The target is a STAS domain-containing protein from Pseudonocardia.

Target sequence: MTNPQGCRLEIEVGERTLVRLSGELDAPDTRSARKLLTAYIRAGTTIVVDLAGVTRVDPSGLAALVDLHELARQQDSRLVVVTGEGGGPAHRALEAAGLTGTVDVRQVLMDG

Starting nanobody, numbered sequentially along its chain: QVQLVESGGGLVQAGDSLRLSCAASGRTSSIDAIAWFRQAPGKEREFVAAIELRMGILYYADSVRGRFTISKDNAKNTVNLRMNSLKSEDTAIYYCAAALSVGPPAVVNPSKYDYWGQGTQVTVSS

The predicted pose of the binder on its target:
């Protein structure tokens, strides 16, 4: 049993891998999430990171997203970050850090 | 050693719900993940859902997305699979499996699971 004070993860496995996070994305959970997401980055794959349920992203979370973006580029993989309808806290954190032009950030996931 | 016993299977109509349970006994503290797999007649065993127990990470096959929910009941020491909106293509023997060590993406790979239950039949008629 855990008392969740950080981030919960759900993974959908199919044609693409969807990783849903919820809660706060801070240093300990960032390390675990980064390791898990790195395992899915491979040539020809698309990894979708859904942050719509994330209430807060600290600087370690932002750094991890940048690192994952760069790794995906290097491995011919595609990383898409979904922030939720209306742009919640994750979207605002990415915008404030100037990352929405670098990382493929969307408010909703569209097929295709 | 770990023993797994599935229960909750049966015959239902399309659109119905069922809840499967996997009771684990023995040295269960060493289990890293518990998963459900299914096998329909003439088909290969297919990943359905898993829970990684340390961090509570949930995994689902795309084919059951939004319809099935895996959860752990700590009071009963069971891992449950709630199956809603059942379809005829969900008809299969459902197996519970436990892995002592598994990480992504291997969680969907049946060869990485060390212990298996005997299976419970789910039949969905139209």
């Amino acid at each position: 049993m855990t008392n969740p004070q950080g981030c919960r993860l759900e993974i959908e496995v199919g044609e693409r891998t969807l990783v849903r996070l919820s809660g706060e994305l801070d240093a300990p959970d960032t390390r675990s999430a980064r390791k898990l997401l790195t395992a899915y980055i491979r040539a020809g794959t698309t990894i979708v990171v859904d942050l719509a349920g994330v209430t807060r992203v600290d600087p370690s979370g932002l750094a991890a997203l940048v690192d994952l973006h760069e790794l995906a580029r290097q491995q011919d993989s595609r990383l898409v970050v979904v922030t939720g309808e209306g742009g919640g806290p994750a979207h605002r954190a990415l915008e404030a850090a100037g990352l929405t032009g670098t990382v493929d950030v969307r408010q909703v996931l569209m097929d295709g | 050693q770990v023993q797994l016993v599935e229960s909750g299977g049966g015959l239902v109509q399309a659109g119905d719900s069922l809840r499967l349970s996997c009771a684990a006994s023995g040295r269960t503290s060493s289990i890293d993940a518990i998963a459900w797999f299914r096998q329909a007649p003439g088909k290969e065993r297919e990943f359905v859902a898993a829970i990684e127990l340390r961090m509570g990470i949930l995994y689902y096959a795309d084919s059951v997305r939004g319809r099935f929910t895996i959860s752990k009941d700590n009071a009963k020491n069971t891992v449950n699979l709630r199956m809603n909106s059942l379809k005829s293509e969900d008809t299969a023997i459902y197996y519970c499996a436990a892995a002592l060590s598994v990480g992504p993406p291997a969680v969907v790979n049946p060869s990485k699971y060390d212990y298996w239950g005997q299976g419970t039949q789910v039949t969905v008629s139209s």

All structures and binding changes here are computed predictions, not measurements.

Problem: Tyr59, in the nanobody's CDR2 loop, rests against Ile11 on a target strand. What does Tyr59→His do?

Solution: The replacement is predicted to destabilize the complex. The mutant has no reliable pose, but a smaller, more polar ring probably covers the hydrophobic isoleucine less well.

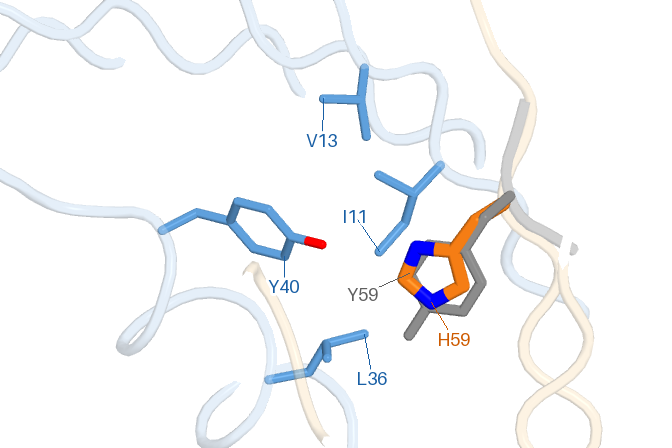
Tyr59→His near target Ile11, Val13, Leu36 and Tyr40, with the old side chain gray, the new one orange and the target's residues blue. Here and below, any dashes link polar atoms that lie close in one sampled model; the description keeps to bonds found in a majority of the models.

Problem: The nanobody's Ile57, in CDR2, also touches target Ile11. How does Ile57→Glu fare?

Solution: Predicted affinity falls. No dependable placement emerges, though burying a carboxylate against a nonpolar side chain is likely to be costly.

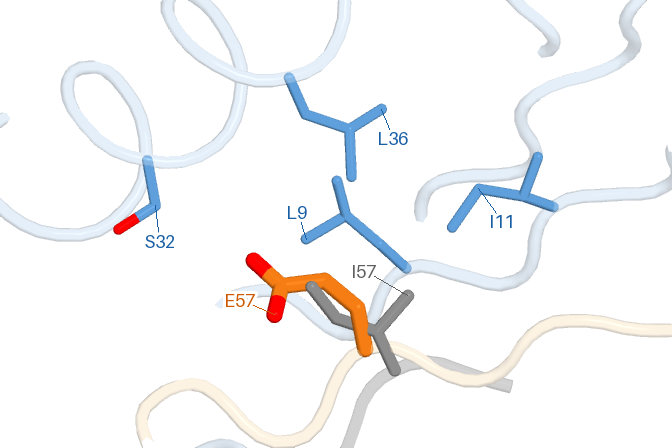
Ile57→Glu with target Leu9, Ile11, Ser32 and Leu36.

Problem: In CDR2, Met55 grazes target Ser32, while Leu58 lies against target Glu10 and forms a backbone hydrogen bond with Ile11. What follows from Met55→His with Leu58→Val?

Solution: The pair gives a predicted loss and an uncertain pose. The shorter valine may reach target Glu10 poorly, but either replacement could be responsible.

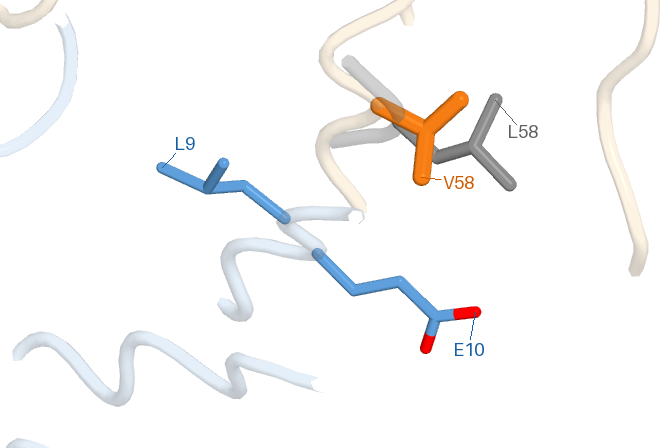
Leu58→Val beside target Leu9 and Glu10.

Problem: Gly56 in CDR2 has no consistent contact with the target. Does Gly56→Glu matter?

Solution: Predicted affinity is about the same, and the starting design remains the baseline. A position with little contact may tolerate a side chain, although the mutant's pose is too uncertain to confirm this.

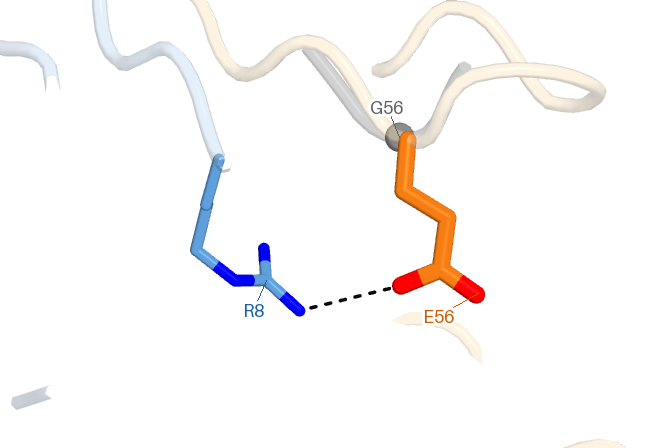
Gly56→Glu with target Arg8.

Problem: Pro105, in the CDR3 loop, sits against Tyr40 of a target helix. What is the effect of Pro105→Ser?

Solution: There is no clear predicted gain or loss. Serine keeps the contact, and the backbone of nanobody Pro104 picks up a hydrogen bond to target Tyr40. The proline ring at 105 seems dispensable.

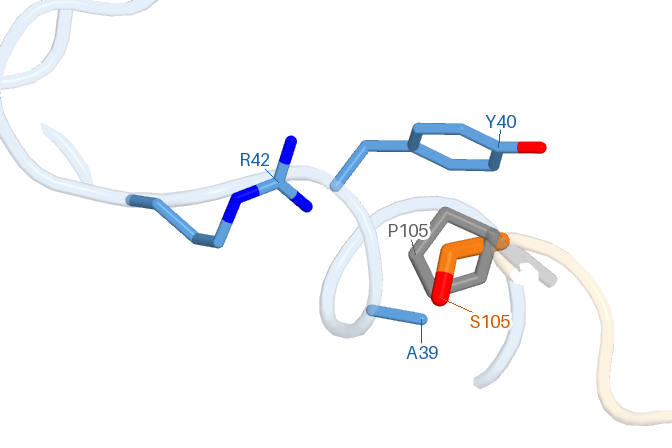
Pro105→Ser near target Ala39, Tyr40 and Arg42.

Problem: What if Pro105→Gly removes the side chain that meets target Tyr40 altogether?

Solution: Predicted affinity holds roughly steady. Glycine only brushes the tyrosine, and the hydrogen bond from the nanobody's Pro104 backbone appears again. Either that bond compensates or the original packing contributes little.

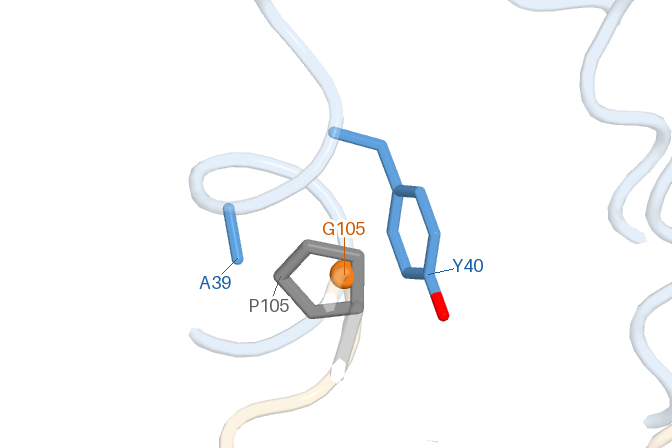
Pro105→Gly beside target Ala39 and Tyr40.

Problem: How does Pro105→Arg, which puts a long, charged side chain at the same contact with target Tyr40, compare?

Solution: It is predicted to stabilize the complex, and this mutant becomes the baseline. Arg105 lies along target Ala39, Tyr40 and Arg42 and hydrogen-bonds to the Ala39 backbone. That added reach apparently outweighs the nearby positive charge of Arg42. The nanobody's Pro104 bonds to Tyr40 here too, but it does so with serine and glycine without a gain.

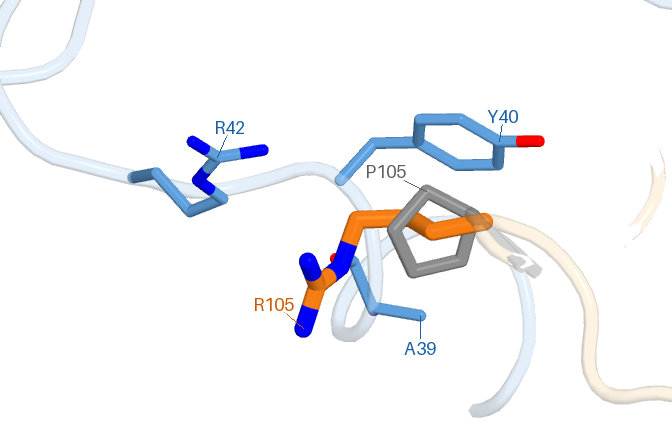
Pro105→Arg with target Ala39, Tyr40 and Arg42.

Problem: In this baseline, CDR3's Pro104 touches Leu36, Ala39 and Tyr40 on the target helix, with its backbone bonded to Tyr40. What does Pro104→Leu bring?

Solution: Predicted affinity rises sharply, and Leu104 joins Arg105 in the baseline. Leucine keeps the hydrogen bond and packs against target Lys35 and Leu36, probably fitting well between the lysine's hydrocarbon stem and the target leucine. Shifts elsewhere may contribute: nanobody Met55 meets target Lys35, and framework Asp62 hydrogen-bonds to the backbone of target Glu15, while nanobody Ile57 leaves target Ile11.

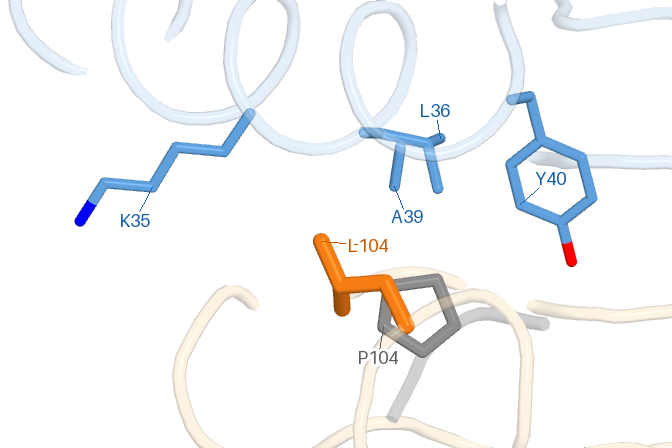
Pro104→Leu near target Lys35, Leu36, Ala39 and Tyr40.

Problem: With the nanobody's Leu104 now against target Lys35 and Leu36, what comes of Leu104→Arg?

Solution: The result is a large predicted loss, with no trustworthy pose. Arginine would bring positive charge close to Lys35 and a polar group onto Leu36, both plausible penalties.

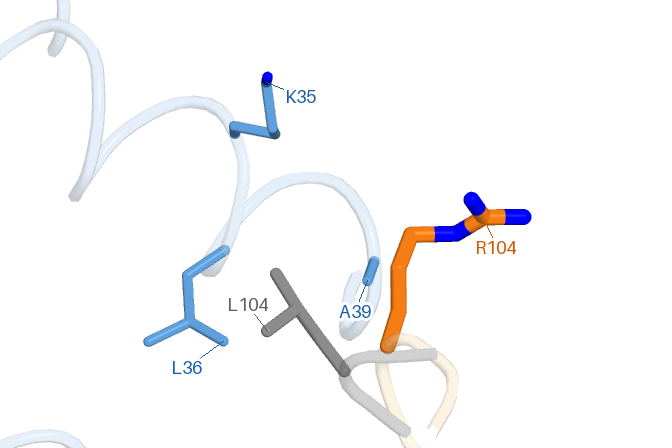
Leu104→Arg with target Lys35, Leu36 and Ala39.

Problem: The nanobody's Arg105 spans target Ala39, Tyr40 and Arg42, near the like charge of the last. How does Arg105→Tyr change things?

Solution: Predicted affinity decreases steeply, and the mutant cannot be placed with confidence. Since small residues are tolerated here in the starting design, lost contacts may be only part of the cause. A broad, rigid ring may not fit where a flexible arginine does.

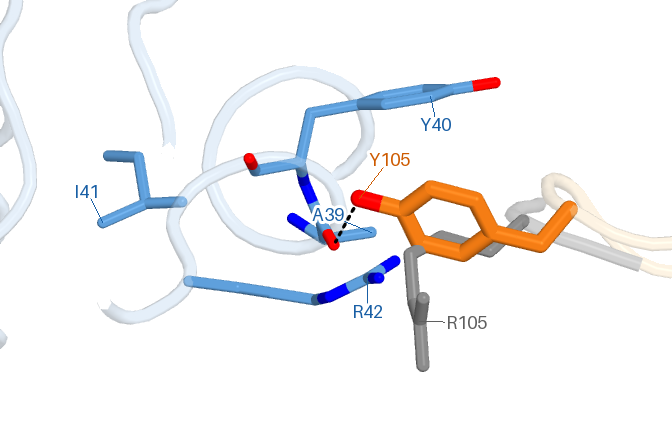
Arg105→Tyr near target Ala39, Tyr40, Ile41 and Arg42.

Problem: The nanobody's Tyr59 covers target Ile11, and its Leu104 meets target Lys35 and Leu36. What happens with Tyr59→Phe and Leu104→Gln together?

Solution: They are predicted to destabilize the complex greatly, and the pose is unresolved. A polar amide on a hydrophobic patch is a reasonable suspect, but loss of the tyrosine hydroxyl is not tested separately.

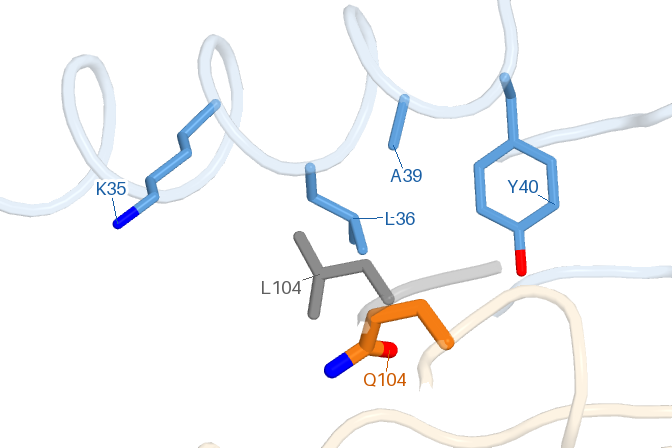
Leu104→Gln with target Lys35, Leu36, Ala39 and Tyr40.

Problem: At those same contacts, with target Ile11 and with Lys35 and Leu36, what do Tyr59→Lys and Leu104→Asn do?

Solution: Predicted affinity falls far below the baseline. No convincing pose is found. Both replacements put polar groups where nonpolar surfaces meet, and their shares of the loss cannot be separated.

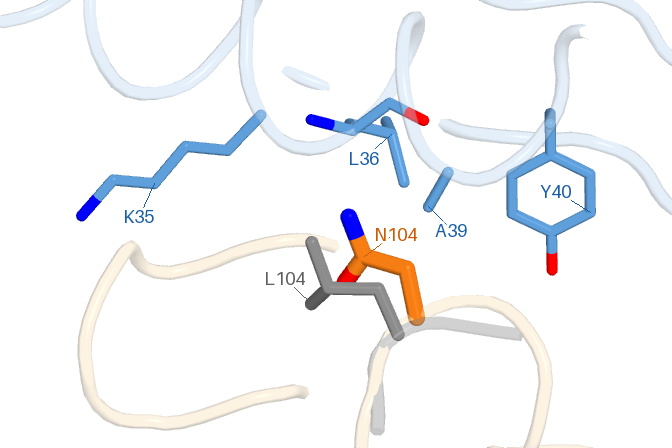
Leu104→Asn, laid onto the baseline's pose, with target Lys35, Leu36, Ala39 and Tyr40.

Problem: The nanobody's Ile57 now nestles against target Leu9 and Leu36, while its Tyr59 stays on target Ile11. How does Ile57→Asn with Tyr59→Ile fare?

Solution: This mutant shows a heavy predicted loss and lacks a settled pose. Asparagine is an unlikely partner for leucines, and isoleucine, though hydrophobic, lacks tyrosine's broad face. Either or both could account for the drop.

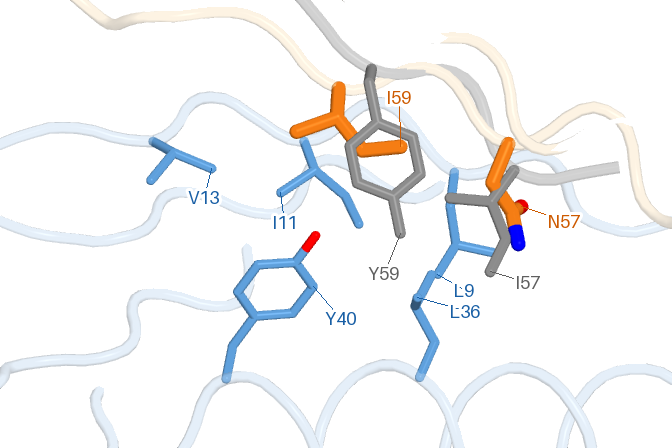
Ile57→Asn and Tyr59→Ile near target Leu9, Ile11, Val13, Leu36 and Tyr40.

Problem: What does Leu104→Phe do to the nanobody's contact with target Lys35 and Leu36?

Solution: Predicted affinity decreases. Phenylalanine keeps both contacts and the backbone bond to target Tyr40, and also reaches Ala39, so the contacts alone do not explain the loss. The flat ring may simply fit less comfortably than leucine.

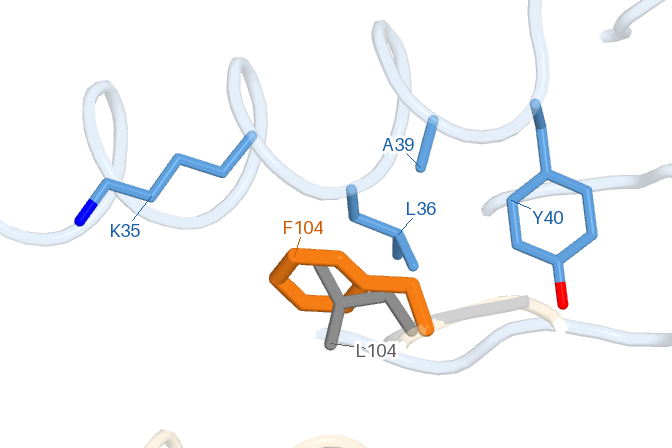
Leu104→Phe with target Lys35, Leu36, Ala39 and Tyr40.

Problem: In CDR2, Gly56 now skims target Leu9, and Leu58 rests on target Glu10 while its backbone pairs with Leu9 and Ile11. What is the effect of Gly56→Arg with Leu58→Phe?

Solution: Predicted affinity increases, and both replacements enter the baseline. Phe58 keeps the backbone pairing and lies across target Arg8 as well as Glu10, whereas Arg56 still makes only glancing contact with Leu9. The ring's wider coverage of the strand is a plausible cause, but neither replacement is tested alone.

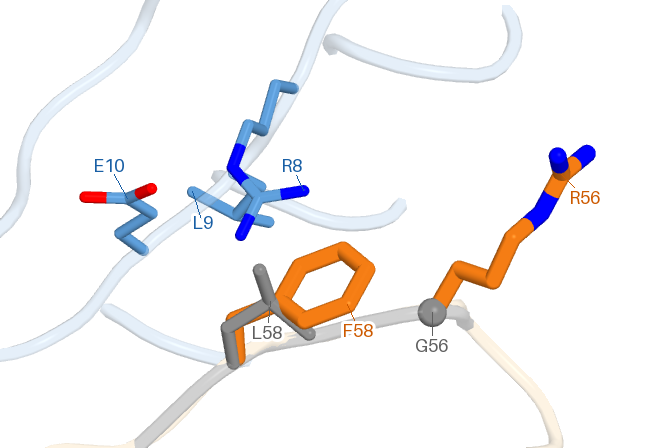
Gly56→Arg and Leu58→Phe beside target Arg8, Leu9 and Glu10.

Problem: The nanobody's Ile57 remains against target Leu9 and Leu36. What does Ile57→His do?

Solution: It is predicted to destabilize the complex severely, leaving no reliable pose. As with glutamate at this position, the likely trouble is a polar side chain in a spot suited to an aliphatic one.

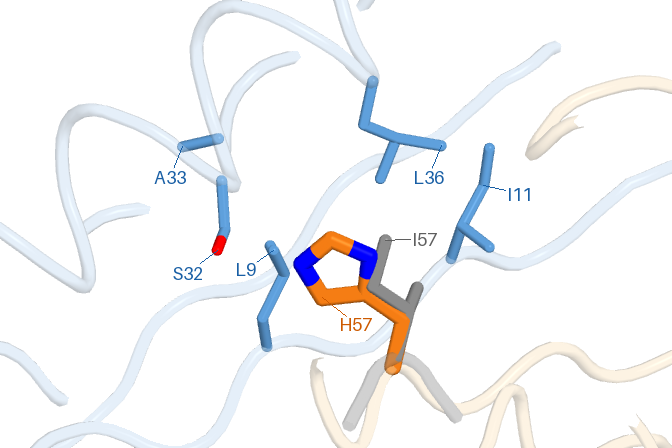
Ile57→His, laid onto the baseline's pose, with target Leu9, Ile11, Ser32, Ala33 and Leu36.

The best design overall carries Gly56→Arg, Leu58→Phe, Pro104→Leu and Pro105→Arg. It has a confidently modelled interface and a large predicted gain over the starting nanobody.

Final sequence: QVQLVESGGGLVQAGDSLRLSCAASGRTSSIDAIAWFRQAPGKEREFVAAIELRMRIFYYADSVRGRFTISKDNAKNTVNLRMNSLKSEDTAIYYCAAALSVGLRAVVNPSKYDYWGQGTQVTVSS

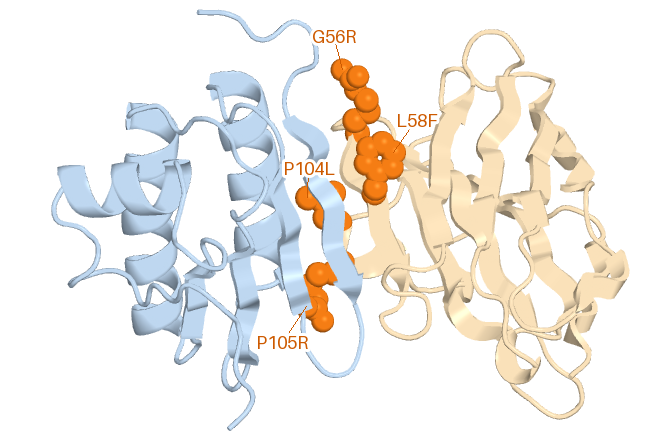
The whole final complex, with the target pale blue, the nanobody pale orange and the side chains that differ from the start as orange spheres.

The predictions favor a binder that pairs with the target's strand and covers the neighboring helix. Along the strand, the backbones of nanobody Phe58, Tyr60 and Asp62 hydrogen-bond to target Leu9, Ile11 and Val13. Nanobody Arg65 forms a salt bridge with target Glu12, and nanobody Val108 touches target Val13, though positions 60, 62, 65 and 108 are never varied. The favored CDR2 has isoleucine at 57 against target Leu9 and Leu36, tyrosine at 59 on target Ile11, and phenylalanine at 58, tested only alongside arginine at 56.

On the helix, the predictions favor a medium-sized aliphatic residue, leucine, at nanobody position 104, against target Lys35 and Leu36. At 105 they favor a long, flexible arginine reaching target Ala39, Tyr40 and Arg42. They argue against polar or charged side chains at 57 and 104, against giving up Tyr59, and against aromatic rings at 104 and 105.